# Side-chain swaps in a minibinder against an Asp23/Gls24 family protein

An exposed strand bordered by a helix and loops poses a mixed chemical problem. A binder must cover nonpolar side chains while compensating backbone groups and acidic residues for the water it displaces. The site studied here, on an Asp23/Gls24 family envelope stress response protein from Actinomycetes, was of this kind. All structures and effects on binding were a prediction model's estimates, presumably reasonable but never measured.

Target sequence: MSSDEAPDQAEAVATAVLAVPGVHSLHAGLLGEAATYLPGRRVNGVRLGADDCEVHVVLAWDVPVLETADRVRVAVEPLVAGPVHVTVEDLAPQADQP

Starting minibinder, 90 residues: NNVKVIEVDGVKLIYTPEEVVLTKSKDGLELKMNLENIFGHKDPEKFLTEEEREELIEELFRAFIEGDDEGINEVLRKMRDKIRERRKQQ

Each variant was made from, and compared with, the best design up to that point, called the parent.

## I72N

The swap I72N gave a large predicted loss. In the binder's third helix, I72 had rested against target L66, and the variant could not be placed reliably. A polar amide was probably a poor partner for leucine.

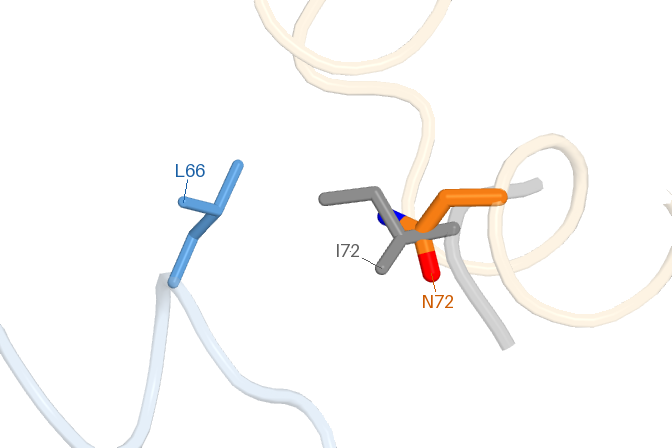
I72N laid onto the parent's pose beside target L66, with the old side chain gray, the new one orange and target residues blue. Each close-up shows one of several predicted models, with close polar atoms joined by dashes; the text counts only contacts that most of the models share.

## E30T

With E30T, predicted affinity was essentially unchanged. Like glutamate, threonine in the binder's fourth strand touched target T87 and formed backbone hydrogen bonds with V86 and V88, a pairing that needs no side-chain charge. New contacts elsewhere brought no clear benefit, and the parent was kept.

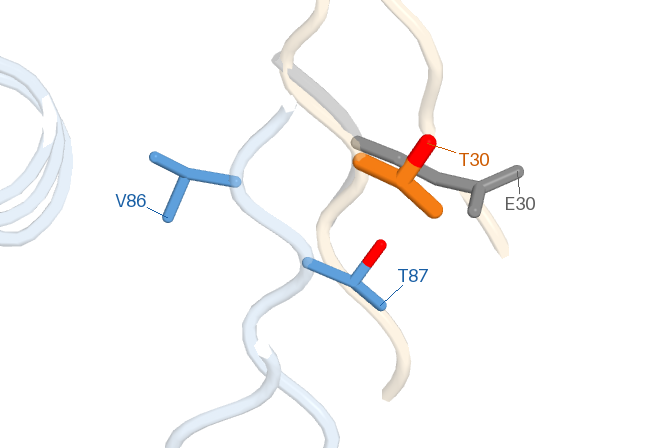
E30T with target V86 and T87.

## G67N

G67N was predicted to be neutral and was not adopted. This binder loop glycine had only grazed target L66. Asparagine made fuller contact, but a polar group against leucine presumably offered little.

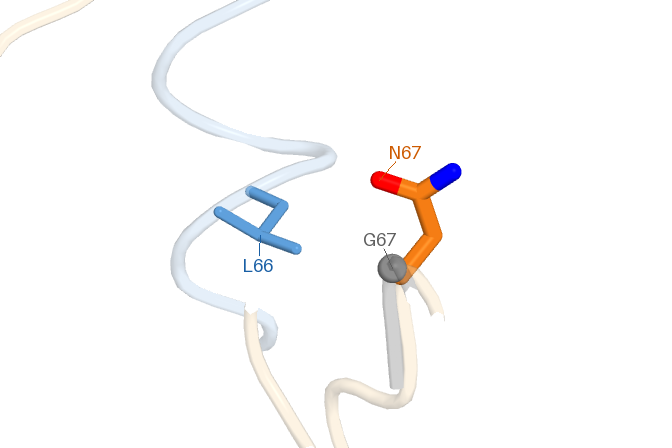
G67N beside target L66.

## D69E

The D69E variant was predicted to bind more weakly. In the binder's third helix, D69 had lain against target P64, V65 and L66 and hydrogen-bonded to the backbone of V65, L66 and E67, despite the nearby negative charge of E67. This resembled capping, in which a side chain satisfies the free amides at the start of a helix. Glutamate kept those bonds, but the binder shifted and its G28 lost a backbone bond to target V86. The extra methylene apparently preserved the cap at a cost elsewhere.

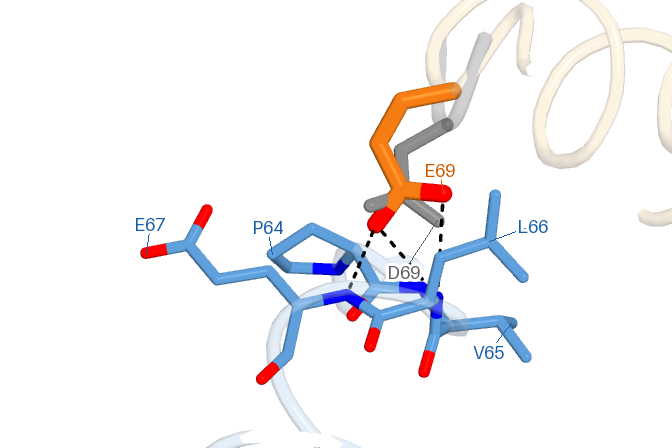
D69E with target P64, V65, L66 and E67.

## D69R

Predicted affinity was far lower for D69R, and no dependable binding arrangement emerged. Arginine removed the charge repulsion with target E67, but it cannot accept hydrogen bonds from backbone amides, which probably mattered more.

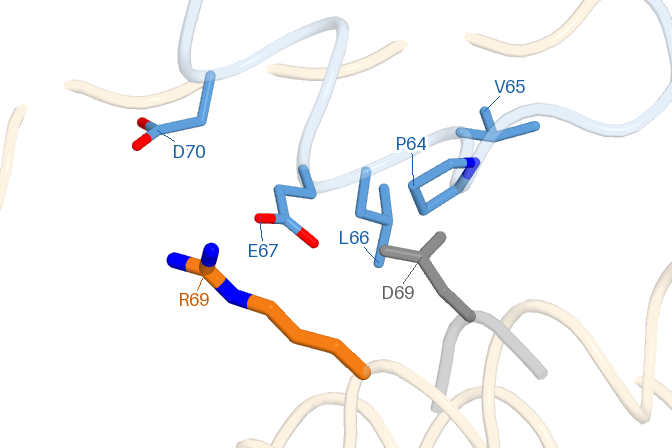
D69R with target P64 to E67 and D70.

## K32Q/F64P/L76G

K32Q/F64P/L76G produced a large predicted loss, leaving the binder's placement uncertain. In the parent, K32 had formed a salt bridge with target E89, while F64 and L76 had touched target L66 and W61, respectively. Glutamine lacks the charge, and proline and glycine tend to destabilize helices, so any of the swaps could have contributed.

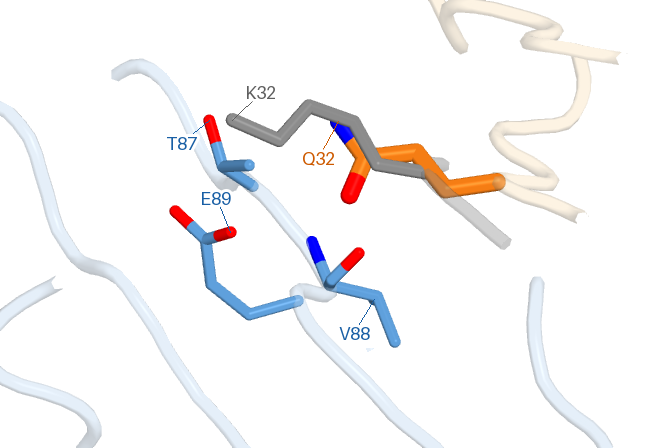
K32Q laid onto the parent's pose, with target T87, V88 and E89.

## E30R/D69W/R77K

The E30R/D69W/R77K variant was predicted to bind much more weakly. Tryptophan touched target L66 but made none of aspartate's capping bonds, and lysine lost the salt bridge that R77 had made with target D62. The binder's strand pairing also slid, bringing R30 against target H85. The individual costs could not be separated.

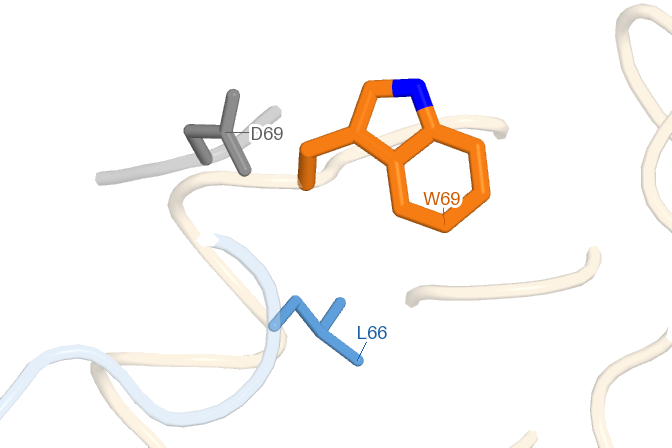
D69W near target L66, with the parent laid onto the new pose.

## R80A

R80A left predicted affinity about level, so the parent stood. Alanine in the binder's third helix still touched target W61, although the binder shifted and its G28 and E30 paired with target V84. The long, charged side chain therefore seemed dispensable.

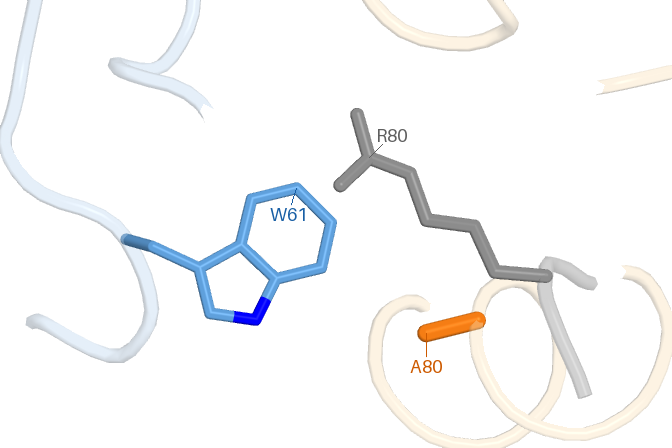
R80A beside target W61.

## N73H

A predicted loss followed N73H. In the binder's third helix, asparagine had touched target D62 and hydrogen-bonded to the backbone of V63. Histidine did both, so the contacts did not explain the loss.

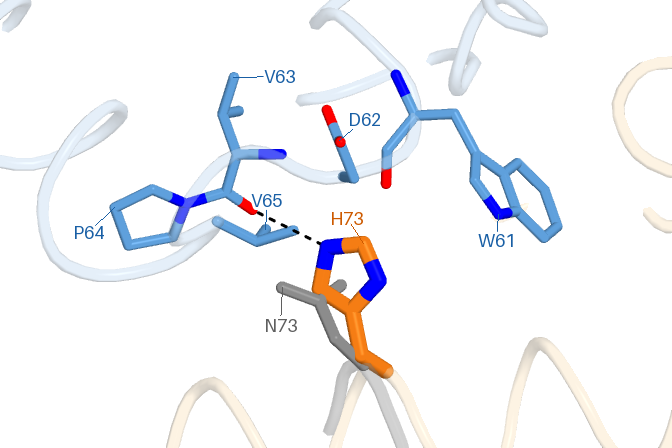
N73H with target W61 to V65.

## K12D/E19F/R80K

For K12D/E19F/R80K, predicted affinity was lower. Binder positions 12 and 19, in the second and third strands, had no lasting target contact before or after. K80 kept the contact with target W61 and added Q94. Nothing here accounted for the decline, which may have arisen within the binder's own fold.

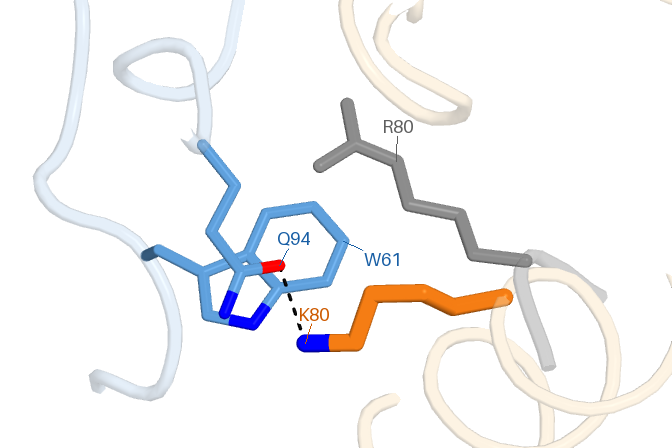
R80K with target W61 and Q94.

## F64Y/D69E/R80Y

F64Y/D69E/R80Y brought a large predicted loss and no trustworthy model of the complex. The swaps altered the binder's contact with target L66, its helix cap and its contact with target W61. D69E alone had cost less, suggesting that one or both tyrosines added to the damage.

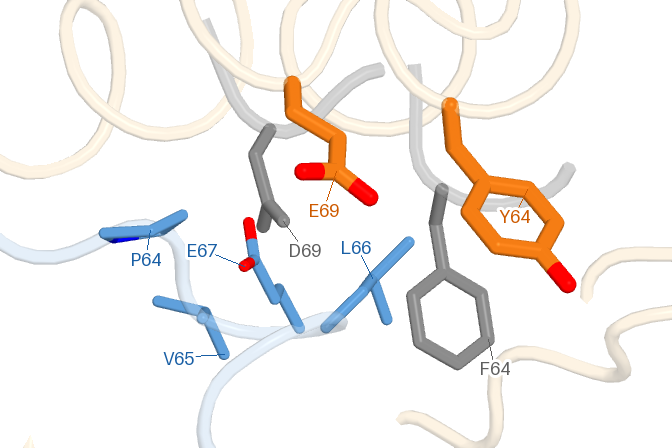
D69E and F64Y with target P64 to E67.

## D69M

With D69M, the binder was predicted to bind far more weakly, and its position was unresolved. Methionine has no oxygen to accept the hydrogen bonds that aspartate had received from the target backbone. Relieving the repulsion with target E67 again seemed poor compensation.

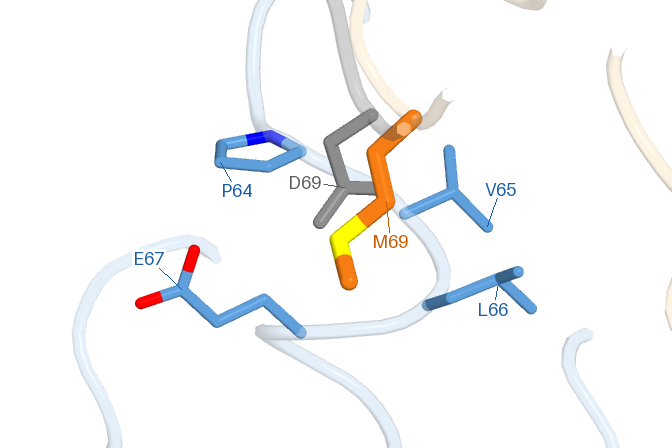
D69M with target P64 to E67.

## K32R/F64Y/L76I

Predicted affinity fell sharply with K32R/F64Y/L76I. Yet binder R32 retained the salt bridge to target E89 and added a backbone bond to D90, while binder Y64 and I76 still met target L66 and W61. The contacts left the loss unexplained. A buried hydroxyl or a β-branched residue in a helix might have been costly, but neither was tested alone.

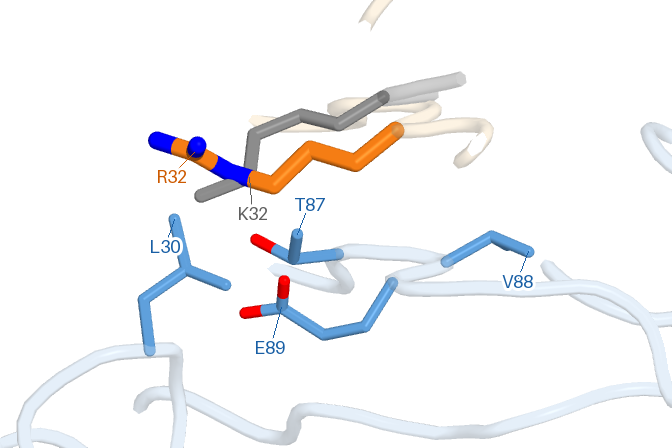
K32R with target L30, T87, V88 and E89.

## N37D/D69S/R80M

N37D/D69S/R80M led to a large predicted loss, with no convincing placement. N37, in the binder's first helix, had hydrogen-bonded to target D90, which aspartate could repel. Serine may have been too short to reproduce the cap, and the effect of methionine near target W61 was unknown. No swap could be singled out.

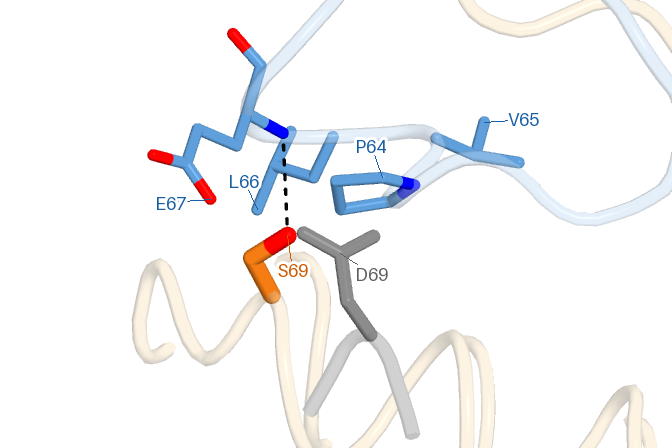
D69S with target P64 to E67.

## I72K

The I72K variant had much lower predicted affinity, and its binding geometry was uncertain. Lysine put a charge where isoleucine had met target L66. Together with I72N, this suggested that the position needed a nonpolar side chain.

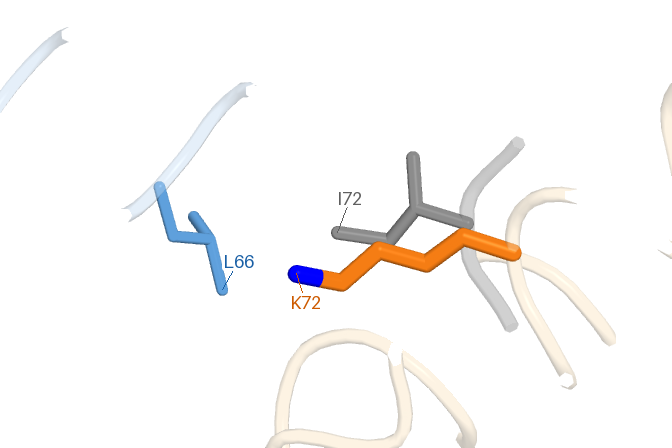
I72K laid onto the parent's pose beside target L66.

## E30H/M33I/F61L

E30H/M33I/F61L gave a predicted gain and became the parent. In the binder's fourth strand, H30 lay against target H85 instead of T87, keeping its backbone bond to V86 but not V88. Binder I33 reached target V88, whereas methionine had made no steady contact. Position 61, in the binder's second helix, remained out of contact.

The binder also shifted, bringing its L29 and L31 onto target A69 and the backbone of its D27 to target R73, while L29 left target V86 and L31 left target V65. Isoleucine suits both a strand and a valine neighbor, but the gain could be assigned only to the swaps together.

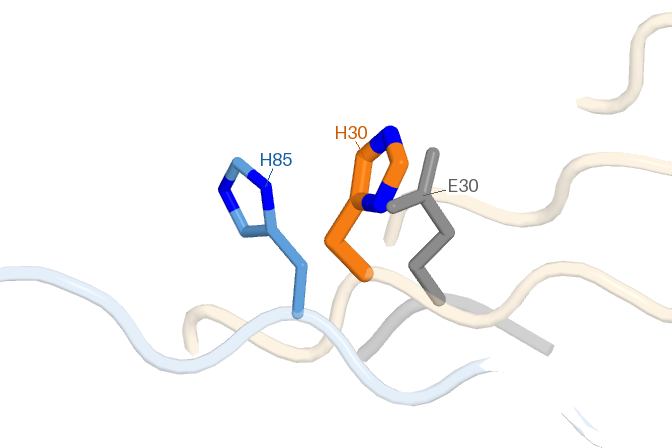
E30H beside target H85, with the parent laid onto the new pose.

## N73L

Made in the new parent, N73L caused a large predicted loss. Leucine still touched target D62 but could not hydrogen-bond to the backbone of V63, and binder H30 moved from target H85 to T87. The missing bond plausibly explained why leucine cost more than histidine had in the earlier parent, although histidine showed that the bond alone was not enough.

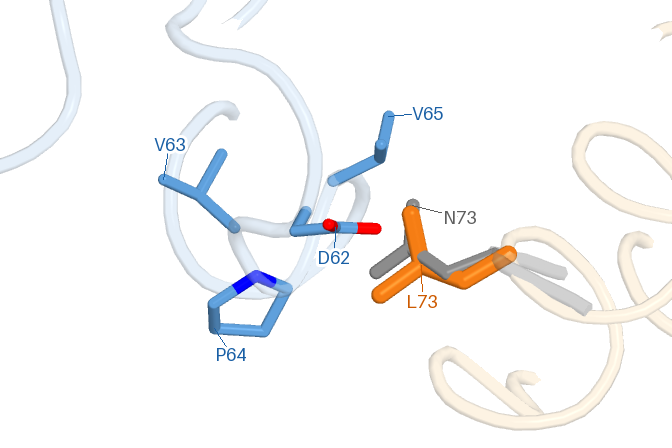
N73L with target D62 to V65.

## K24Y

The K24Y variant was predicted to bind more tightly and was carried forward. Lysine in the binder's third strand had made no persistent target contact, whereas tyrosine reached target L66, probably extending the nonpolar cover given by binder F64 and I72. Other changes may also have counted. Binder H41 gained a hydrogen bond to target D90, binder G28 replaced D27 as the partner of target R73, and binder I38 lost contact with target L91.

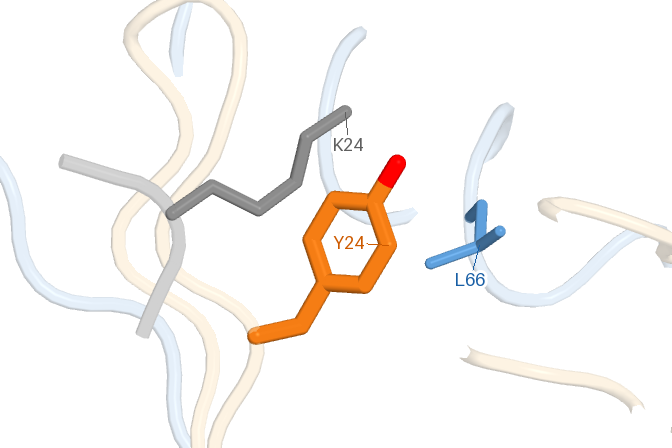
K24Y beside target L66, with the parent laid onto the new pose.

## The resulting design

The best design overall carried K24Y/E30H/M33I/F61L. Its predicted affinity was far higher than that of the starting design, and its interface was modelled with confidence.

Final sequence: NNVKVIEVDGVKLIYTPEEVVLTYSKDGLHLKINLENIFGHKDPEKFLTEEEREELIEELLRAFIEGDDEGINEVLRKMRDKIRERRKQQ

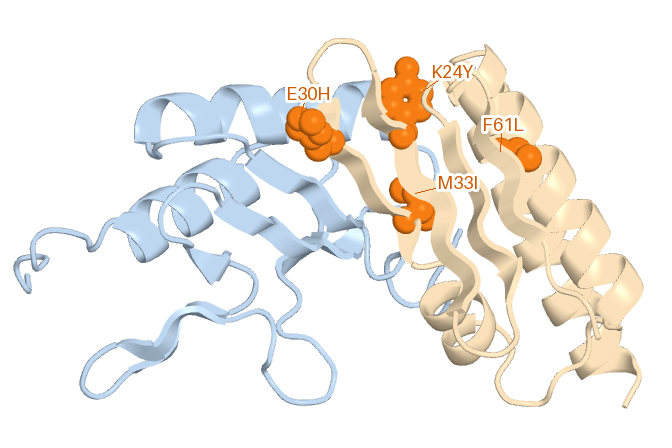
The whole final complex, with the target pale blue, the binder pale orange and the side chains that differ from the start as orange spheres.

## What the predictions favored

The predictions favored nonpolar cover for target L66, supplied by binder F64, I72 and the ring of Y24. Beside this cluster they favored short hydrogen-bonding side chains aimed at the target backbone, with D69 capping the helix and N73 meeting target V63. Every replacement tried at binder positions 69, 72 and 73 lowered predicted affinity.

They also favored a binder strand paired with target V86 and V88 through the backbone of H30, K32 and N34, with nonpolar L29, L31 and I33 alongside. Further along the site, binder H41 and K42 engaged target D90, and binder R77 formed a salt bridge with target D62, although none was varied alone. In the starting design, threonine at 30, asparagine at 67 and alanine at 80 were tolerated.

The changes to avoid, by these predictions, were polar or charged residues at binder position 72, longer or nonpolar residues at 69, and bulkier ones at 73. Every combination that altered binder F64 or L76 also fared poorly, even when the swaps looked conservative and the contacts survived.